# Antibody recognition of an HMA domain-containing protein

The target is an HMA domain-containing protein from Clostridiaceae.

Target sequence: MKEYSFRVPSMHDETSAKEIASIISGIRGIQDVDVDYQEGTVNVYYDENQVIKDKIKYTVEKKGFKVDD

Starting antibody Fv, numbered sequentially along each chain: VH: EVQLLESGGGLVQPGGSLRLSCAASGFTVRSNKMGWVRQAPGKGLEWVSSISRGNGYPYYADSVKGRFTISRDNSKNTLYLQMNSLRAEDTAVYYCAKTLSPSQPNTFEYWGQGTLVTVSS VL: DIQMTQSPSSLSASVGDRVTITCRASQYISTNLNWYQQKPGKAPKLLIYSASSLQSGVPSRFSGSGSGTDFTLTISSLQPEDFATYYCQQGNSIPLTFGQGTKVEIK

The two are predicted to dock like this:
């Protein structure tokens, strides 16, 4: 299991935090998602046998959120 | 010193509700992934629910999804498990647990002493 | 879901014996395997995390090994306080799952 940590500068409230957590948690192989909109941080724990880091980034960006890693 | 103290267990009829509390000390609940694990009398351990650190994304076992809600009150440093639509198979000792670290988010380092929930007609 | 199968379900042993408990995952879990000890009426206690890392305060007679699907907990010289039930647990994938437990009894 691996960790991917990044920031989403546009994430400013609980609503956007829940949306980002939901987007990431819908990806097969995601094991845990820690989102903190006050710090603008996202920590993702994933099963590297099912998903790669780039899919996590792509999926978040596809939904219109800029990923700053 | 890390301590976890569960409360709110008891006897309830099927279809009833209970809310379990877990008062934490020695660490902050917001900064740690927390979980509930249950053990039916004479049986093994079963994971029930976890809540991520930070803004708290919840996870549930399929057997409780839609009926149980994990939550926390960061100002009281307390974890909750709201249990609705209780069934006989929910009868168990319920343990609150703290995970080890961000790099070990599914390892339960510290456990409370448990609170018994009995669901019986 | 990942099924965790422990062997044996129970065993009897004498103080000073070397005890080996195995745990098999139905799918690859890398080293995401934990071991817990539970005494009657008490909460579980973490012994080993990440397959082989000893938790702080756990005696060095406990050791863990394995990777992938096959894992072993070893007690090198069984002590009176080691009579308990032992559980493995995979932390690789939700839902988190435990083995059925292994009861270690005094002979």
């Amino acid at each position: 299991m691996k960790e991917y940590s990044f920031r989403v500068p546009s994430m400013h409230d609980e609503t956007s935090a829940k949306e980002i957590a939901s987007i990431i948690s819908g990806i097969r192989g995601i094991q845990d998602v820690d989102v903190d909109y006050q710090e603008g941080t996202v920590n993702v724990y994933y099963d590297e046998n099912q998903v790669i880091k780039d899919k996590i980034k792509y999926t978040v960006e596809k939904k219109g959120f800029k990923v700053d890693d | 010193e890390v301590q976890l103290l569960e409360s709110g267990g008891g006897l309830v009829q099927p279809g009833g509700s209970l809310r379990l509390s877990c008062a934490a000390s020695g660490f902050t609940v917001r900064s740690n992934k927390m979980g509930w694990v249950r053990q039916a009398p004479g049986k093994g351990l079963e994971w029930v629910s976890s809540i991520s650190r930070g803004n708290g994304y919840p996870y549930y076992a399929d057997s409780v999804k839609g009926r149980f809600t994990i939550s926390r009150d960061n100002s009281k440093n307390t974890l909750y498990l709201q249990m609705n639509s209780l069934r006989a198979e929910d009868t168990a000792v319920y343990y609150c647990a703290k995970t080890l670290s961000p790099s070990q988010p599914n390892t339960f380092e510290y456990w409370g002493q448990g609170t018994l929930v009995t669901v019986s007609s | 879901d990942i099924q965790m199968t422990q062997s044996p379900s129970s065993l009897s042993a004498s103080v000073g014996d070397r005890v080996t408990i195995t745990c098999r995952a139905s799918q690859y879990i890398s080293t995401n395997l934990n071991w817990y000890q539970q005494k009657p009426g008490k909460a579980p206690k973490l012994l080993i995390y990440s397959a082989s890392s000893l938790q702080s305060g756990v005696p060095s007679r406990f050791s863990g090994s394995g990777s992938g699907t096959d894992f072993t907990l070893t007690i090198s010289s069984l002590q009176p306080e080691d009579f308990a039930t032992y559980y493995c647990q995979q932390g690789n994938s939700i839902p988190l799952t435990f083995g059925q437990g292994t009861k270690v009894e005094i002979k």

All structures and binding outcomes here are computed predictions, not measurements.

## 1. Heavy-chain 53 and light-chain 28

The first variant substitutes R to V at heavy-chain position 53 (CDR-H2) and Y to F at light-chain position 28 (CDR-L1). R53 forms a salt bridge with target D34 and hydrogen bonds to D34 and Y45, while Y28 grazes target N49.

Predicted binding is reduced, so the starting design remains the current lead. V53 only rests against D34, F28 meets target Q50, and heavy-chain R30 loses its salt bridge to target D36. Lost charge pairing is a plausible cause, though the substitutions cannot be separated.

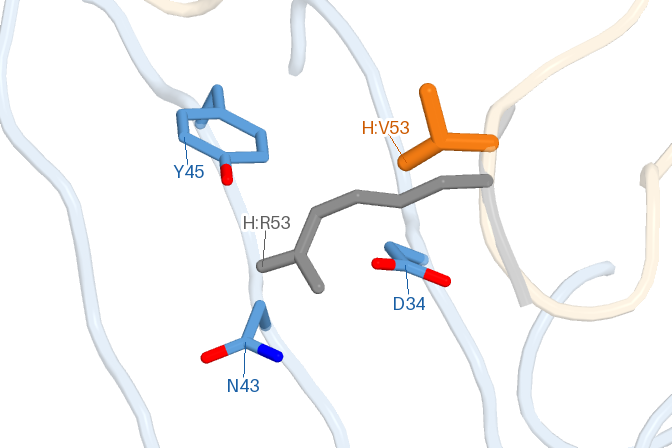
Heavy-chain R to V at position 53 near target D34, N43 and Y45, with the old side chain gray, the new one orange and target residues blue. The close-ups each come from a single predicted structure, whose polar contacts are dashed; only those that persist from model to model count as bonds in the text.

## 2. Heavy-chain 55 and 103

Two heavy-chain substitutions come together: N to D at position 55 (CDR-H2) and S to R at position 103 (CDR-H3). N55 hydrogen bonds to the target backbone from V35 to Y37; S103 has no lasting contact.

The pair is expected to enhance affinity and becomes the current lead. D55 keeps the backbone bonds despite sitting near the like charge of target D36. R103 forms a salt bridge with target E3 and bonds to the M1 backbone. Either substitution could be responsible.

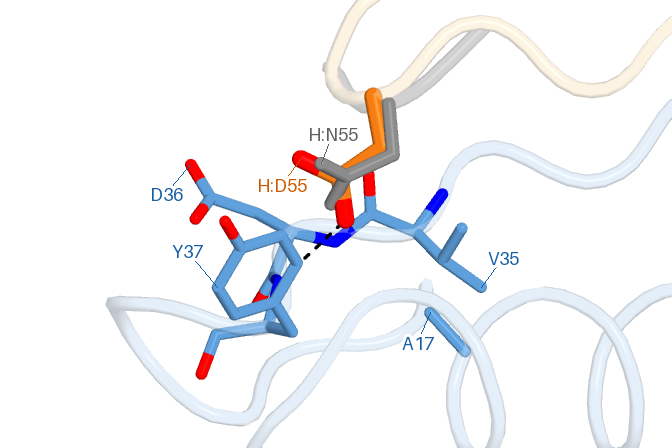
Heavy-chain N to D at position 55, with target A17, V35, D36 and Y37.

## 3. Light-chain 94

The substitution is I to H at light-chain position 94 (CDR-L3), where isoleucine makes no persistent target contact.

Predicted binding is improved, and H94 is carried forward. It brushes target Q31, while heavy-chain D55 loses one backbone bond. A polar side chain may suit the neighboring glutamine, but so faint a contact explains little.

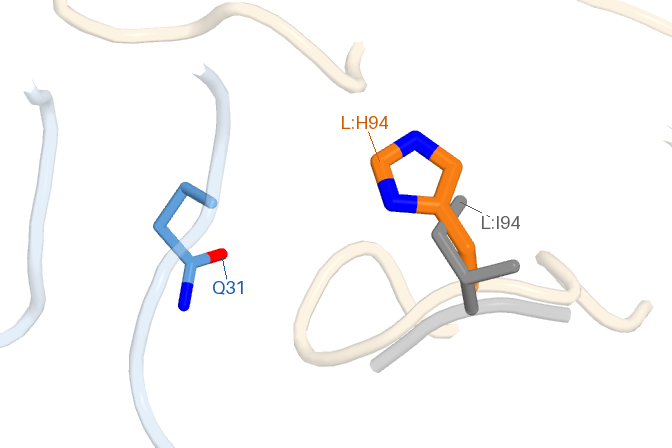
Light-chain I to H at position 94, beside target Q31.

## 4. Heavy-chain 53 and 57

This variant carries R to N at position 53 and Y to V at position 57, both in heavy-chain CDR-H2. R53 pairs with target D34, and Y57 lies against A21 and S22 of a target helix.

The result is a large predicted loss. N53 hardly reaches D34, and V57 touches target A21 and V35 but leaves S22. Removing both a charge pair and a broad aromatic surface probably weakens two parts of the site.

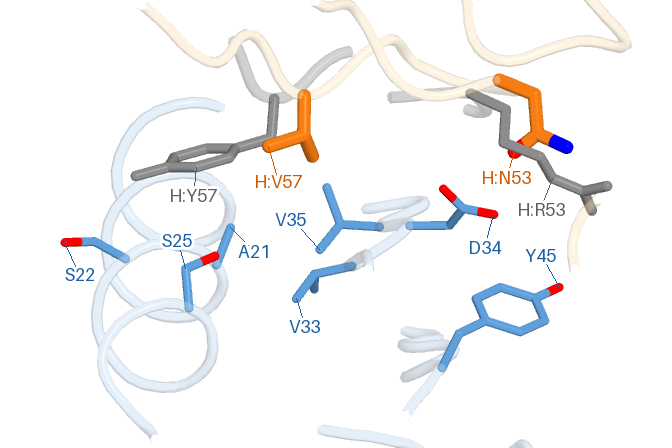
Heavy-chain Y to V at position 57 and R to N at position 53, with target A21, S22, S25, V33, D34, V35 and Y45.

## 5. Heavy-chain 53 and 59

Here CDR-H2 changes R to F at position 53 and Y to F at position 59. Alongside the R53 salt bridge, Y59 hydrogen bonds to target D32 and the V33 backbone.

The combination is predicted to be strongly deleterious. The complex cannot be modelled reliably, so new contacts are unknown. Phenylalanine offers neither charge nor hydroxyl, which may leave this acidic target strand short of partners.

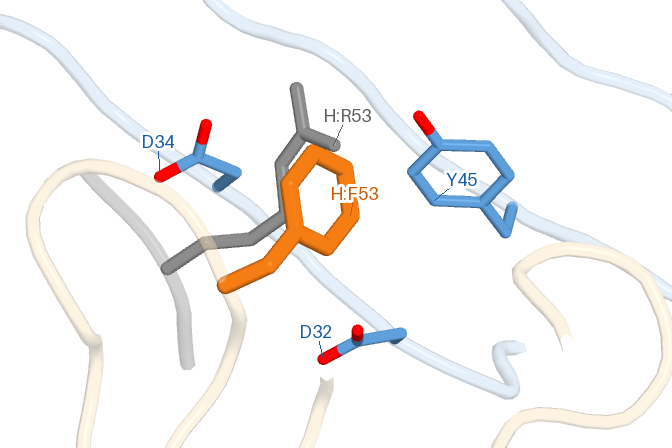
Heavy-chain R to F at position 53, with target D32, D34 and Y45.

## 6. Heavy-chain 55 and 103

The heavy-chain substitutions are D to W at position 55 and R to P at position 103. D55 bonds to the backbone of target V35 and Y37; R103 engages target E3 and M1.

Predicted binding is essentially unchanged, and the current lead stays. W55 leans on Y37 and P103 skims M1, with the former polar contacts gone. Those contacts may be dispensable, or the large indole surface may compensate for them.

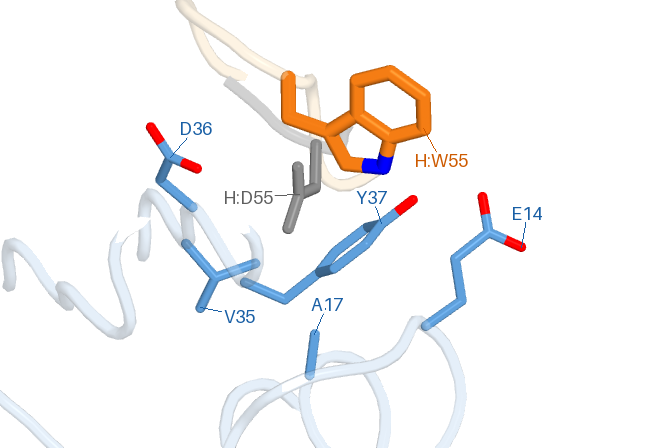
Heavy-chain D to W at position 55, with target E14, A17, V35, D36 and Y37.

## 7. Heavy-chain 59

A single substitution, Y to D at heavy-chain position 59, replaces the residue that hydrogen bonds to target D32 and V33.

It is expected to hurt considerably. D59 finds no stable contact. Aspartate is probably too short, cannot donate the hydroxyl's hydrogen bond, and brings negative charge toward an acidic strand. With nothing else substituted, this is direct evidence that Y59 matters in the model.

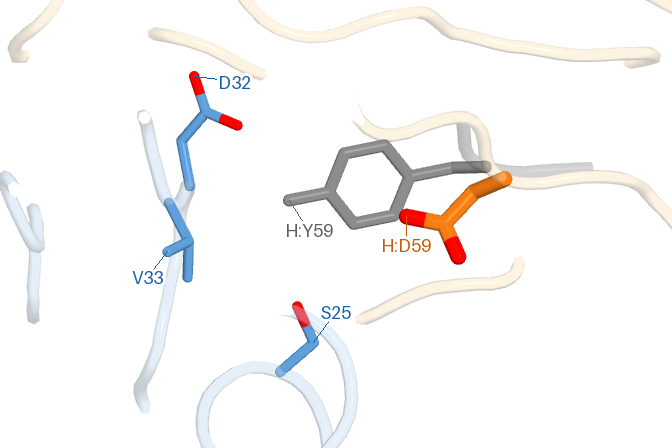
Heavy-chain Y to D at position 59, with target S25, D32 and V33.

## 8. Light-chain 94

This variant changes H to Q at light-chain position 94, where histidine lightly touches target Q31.

The substitution is predicted to be neutral, and H94 is retained. Q94 makes the same marginal contact, suggesting that a polar side chain serves here without needing a ring.

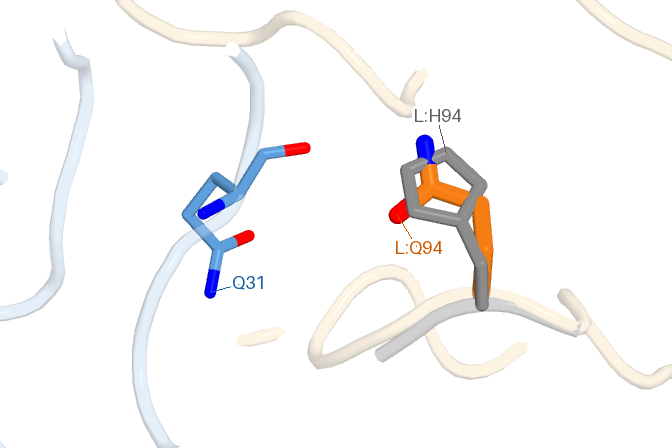
Light-chain H to Q at position 94, beside target Q31.

## 9. Heavy-chain 55 and light-chain 92

D to G at heavy-chain position 55 accompanies N to L at light-chain position 92 (CDR-L3). D55 follows target V35 to Y37, while N92 hydrogen bonds to target Q50 and, through its backbone, Q31.

Neither a gain nor a loss is predicted, so the current lead stands. The G55 backbone bonds to target D34, and L92 nestles against target D47 and Q50. Heavy-chain K33 and light-chain N32 gain bonds to Q31, possibly offsetting those lost.

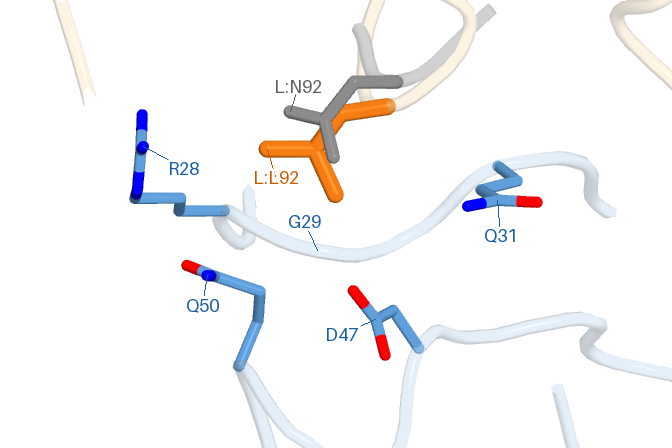
Light-chain N to L at position 92, with target R28, G29, Q31, D47 and Q50.

## 10. Heavy-chain 52 and light-chain 92

The substitutions are S to L at heavy-chain position 52 (CDR-H2) and N to V at light-chain position 92. S52 hydrogen bonds to target D32 and the V33 backbone, and N92 to target Q31 and Q50.

Together they are expected to reduce affinity. The binding pose moves: L52 presses against Q31 and D32, and V92 makes only glancing contacts. Heavy-chain K33 loses its D32 salt bridge, and D55 leaves target V35. Leucine may be too bulky for the serine's place, although V92 could contribute.

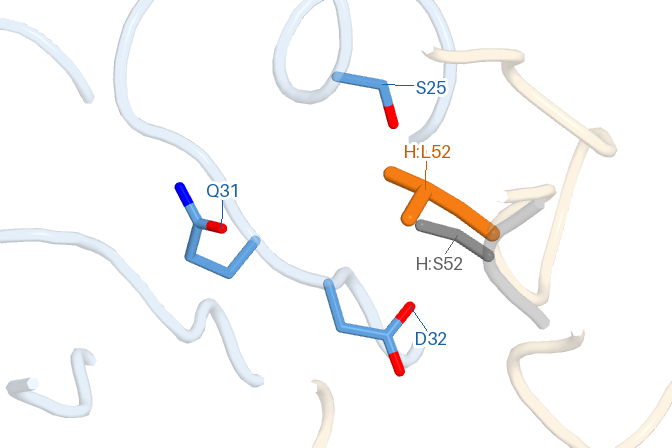
Heavy-chain S to L at position 52, with the old binder laid onto the new pose near target S25, Q31 and D32.

## 11. Heavy-chain 53 and 105

This heavy-chain variant combines R to N at position 53 with P to A at position 105 (CDR-H3). R53 pairs with target D34, and P105 covers target Q31 and D32.

A predicted loss follows. N53 again scarcely meets D34, A105 keeps only D32, and heavy-chain Y59 loses its bond to target V33. The missing salt bridge is a recurring suspect, but reduced proline packing may also count.

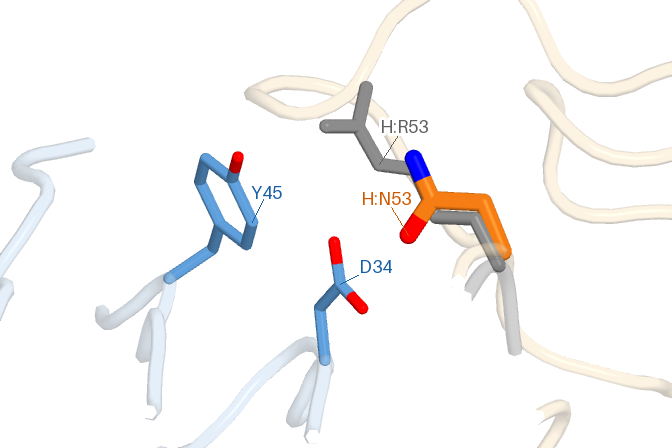
Heavy-chain R to N at position 53, with target D34 and Y45.

## 12. Light-chain 30

The substitution is S to K at light-chain position 30 (CDR-L1). The serine hydrogen bonds to D47 in a target loop.

Predicted binding is sharply reduced. K30 forms a salt bridge with target E48, but the D47 bond disappears, as do contacts from heavy-chain R103 to M1, heavy-chain P105 to Q31 and light-chain Y28 to Q50. The longer side chain may disturb the surrounding fit, at a cost the new charge pair cannot repay.

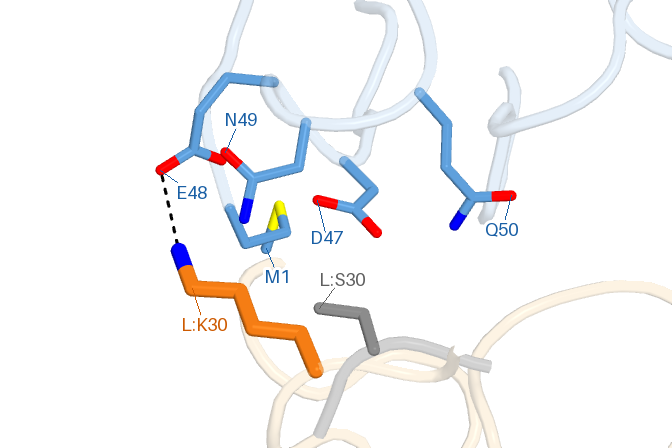
Light-chain S to K at position 30, with target M1, D47, E48, N49 and Q50.

## 13. Heavy-chain 53 and 57

CDR-H2 now carries R to T at position 53 and Y to P at position 57. These replace the partner of target D34 and the ring over target A21 and S22.

The pair is expected to hurt badly. T53 hydrogen bonds to D34 without neutralizing it, P57 contacts target K18 and A21, and heavy-chain S52 loses its bond to target V33. Beyond the lost charge and ring, proline may strain the loop.

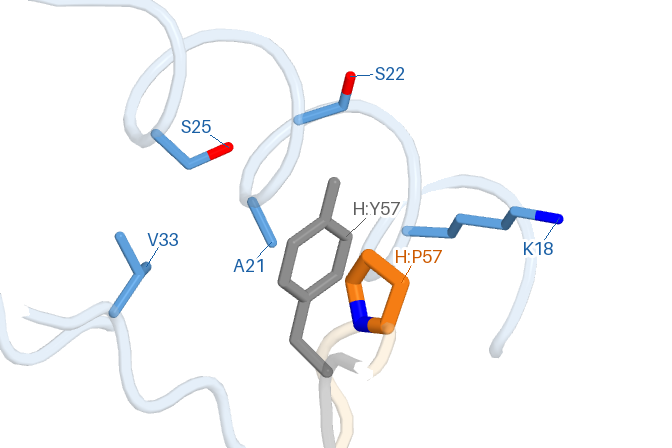
Heavy-chain Y to P at position 57, with target K18, A21, S22, S25 and V33.

## 14. Heavy-chain 102

This variant substitutes P to Y at heavy-chain position 102 (CDR-H3), where proline sits against target Y45.

The change is predicted to be deleterious. Y102 still contacts Y45, but neighboring R103 loses its salt bridge to target E3. Since an earlier variant tolerates losing that bridge, altered loop shape or crowding may matter more.

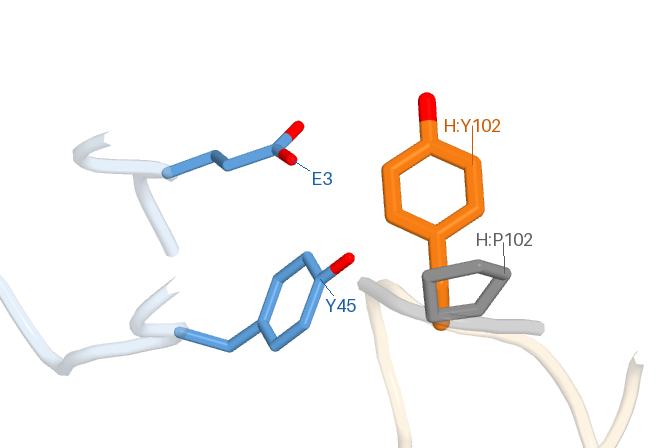
Heavy-chain P to Y at position 102, with target E3 and Y45.

## 15. Light-chain 32 and 92

The light-chain substitutions are N to V at position 32 (CDR-L1) and N to H at position 92. N32 hydrogen bonds to target D47, and N92 to target Q31 and Q50.

A large gain is predicted, making this the current lead. V32 and H92 both contact target M1, and H92 also lies against D47 and hydrogen bonds to it. Light-chain G91 gains a bond to Q31, and heavy-chain Y57 one to target S25, though a few other contacts lapse. The pair plausibly covers the hydrophobic methionine while keeping D47 satisfied; neither substitution is tested alone.

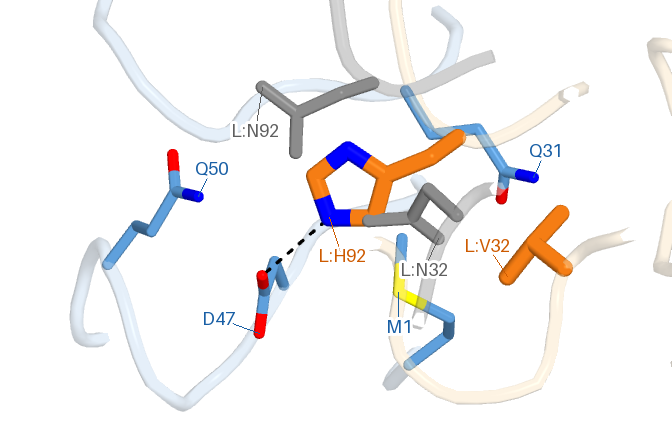
Light-chain N to H at position 92 and N to V at position 32, with target M1, Q31, D47 and Q50.

## What the predictions favor

The best design is variant 15, with heavy-chain D55 and R103 and light-chain V32, H92 and H94. Its interface is confidently modelled, and its predicted binding is far better than the starting design's.

Final sequence: VH: EVQLLESGGGLVQPGGSLRLSCAASGFTVRSNKMGWVRQAPGKGLEWVSSISRGDGYPYYADSVKGRFTISRDNSKNTLYLQMNSLRAEDTAVYYCAKTLSPRQPNTFEYWGQGTLVTVSS VL: DIQMTQSPSSLSASVGDRVTITCRASQYISTVLNWYQQKPGKAPKLLIYSASSLQSGVPSRFSGSGSGTDFTLTISSLQPEDFATYYCQQGHSHPLTFGQGTKVEIK

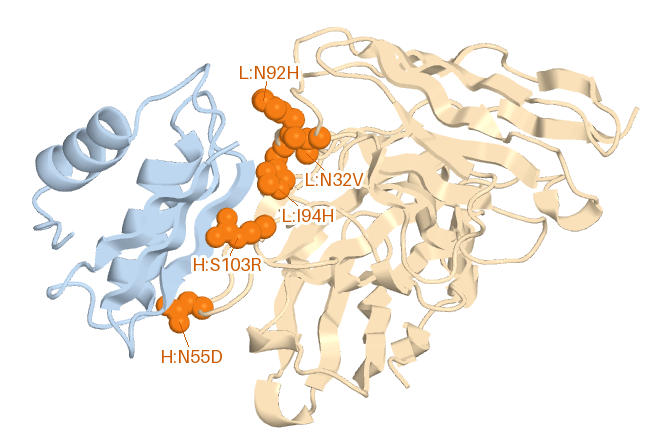
The whole final complex, with the target pale blue, the binder pale orange and side chains that differ from the start as orange spheres.

The predictions favor positive charges and hydrogen-bond donors along the target's acidic strand. Heavy-chain K33, R53 and R30 pair with target D32, D34 and D36, while S52 and Y59 hold the V33 backbone. Y59 has the most direct support; every replacement of R53 accompanies a predicted loss, but always with a second substitution.

Around that strand, the models favor an aromatic heavy-chain Y57 against the helix and compact prolines at heavy-chain 102 and 105. Heavy-chain 55 and 103 appear more tolerant. On the light chain, they favor hydrophobic V32 with H92 around target M1 and D47, and a polar residue at 94 near Q31.

The changes to avoid are aspartate at heavy-chain 59, tyrosine at heavy-chain 102, lysine at light-chain 30 and, less certainly, bulk at heavy-chain 52 or an uncharged residue at heavy-chain 53. Even on this acidic surface, added positive charge is expected to help only where it preserves the surrounding fit.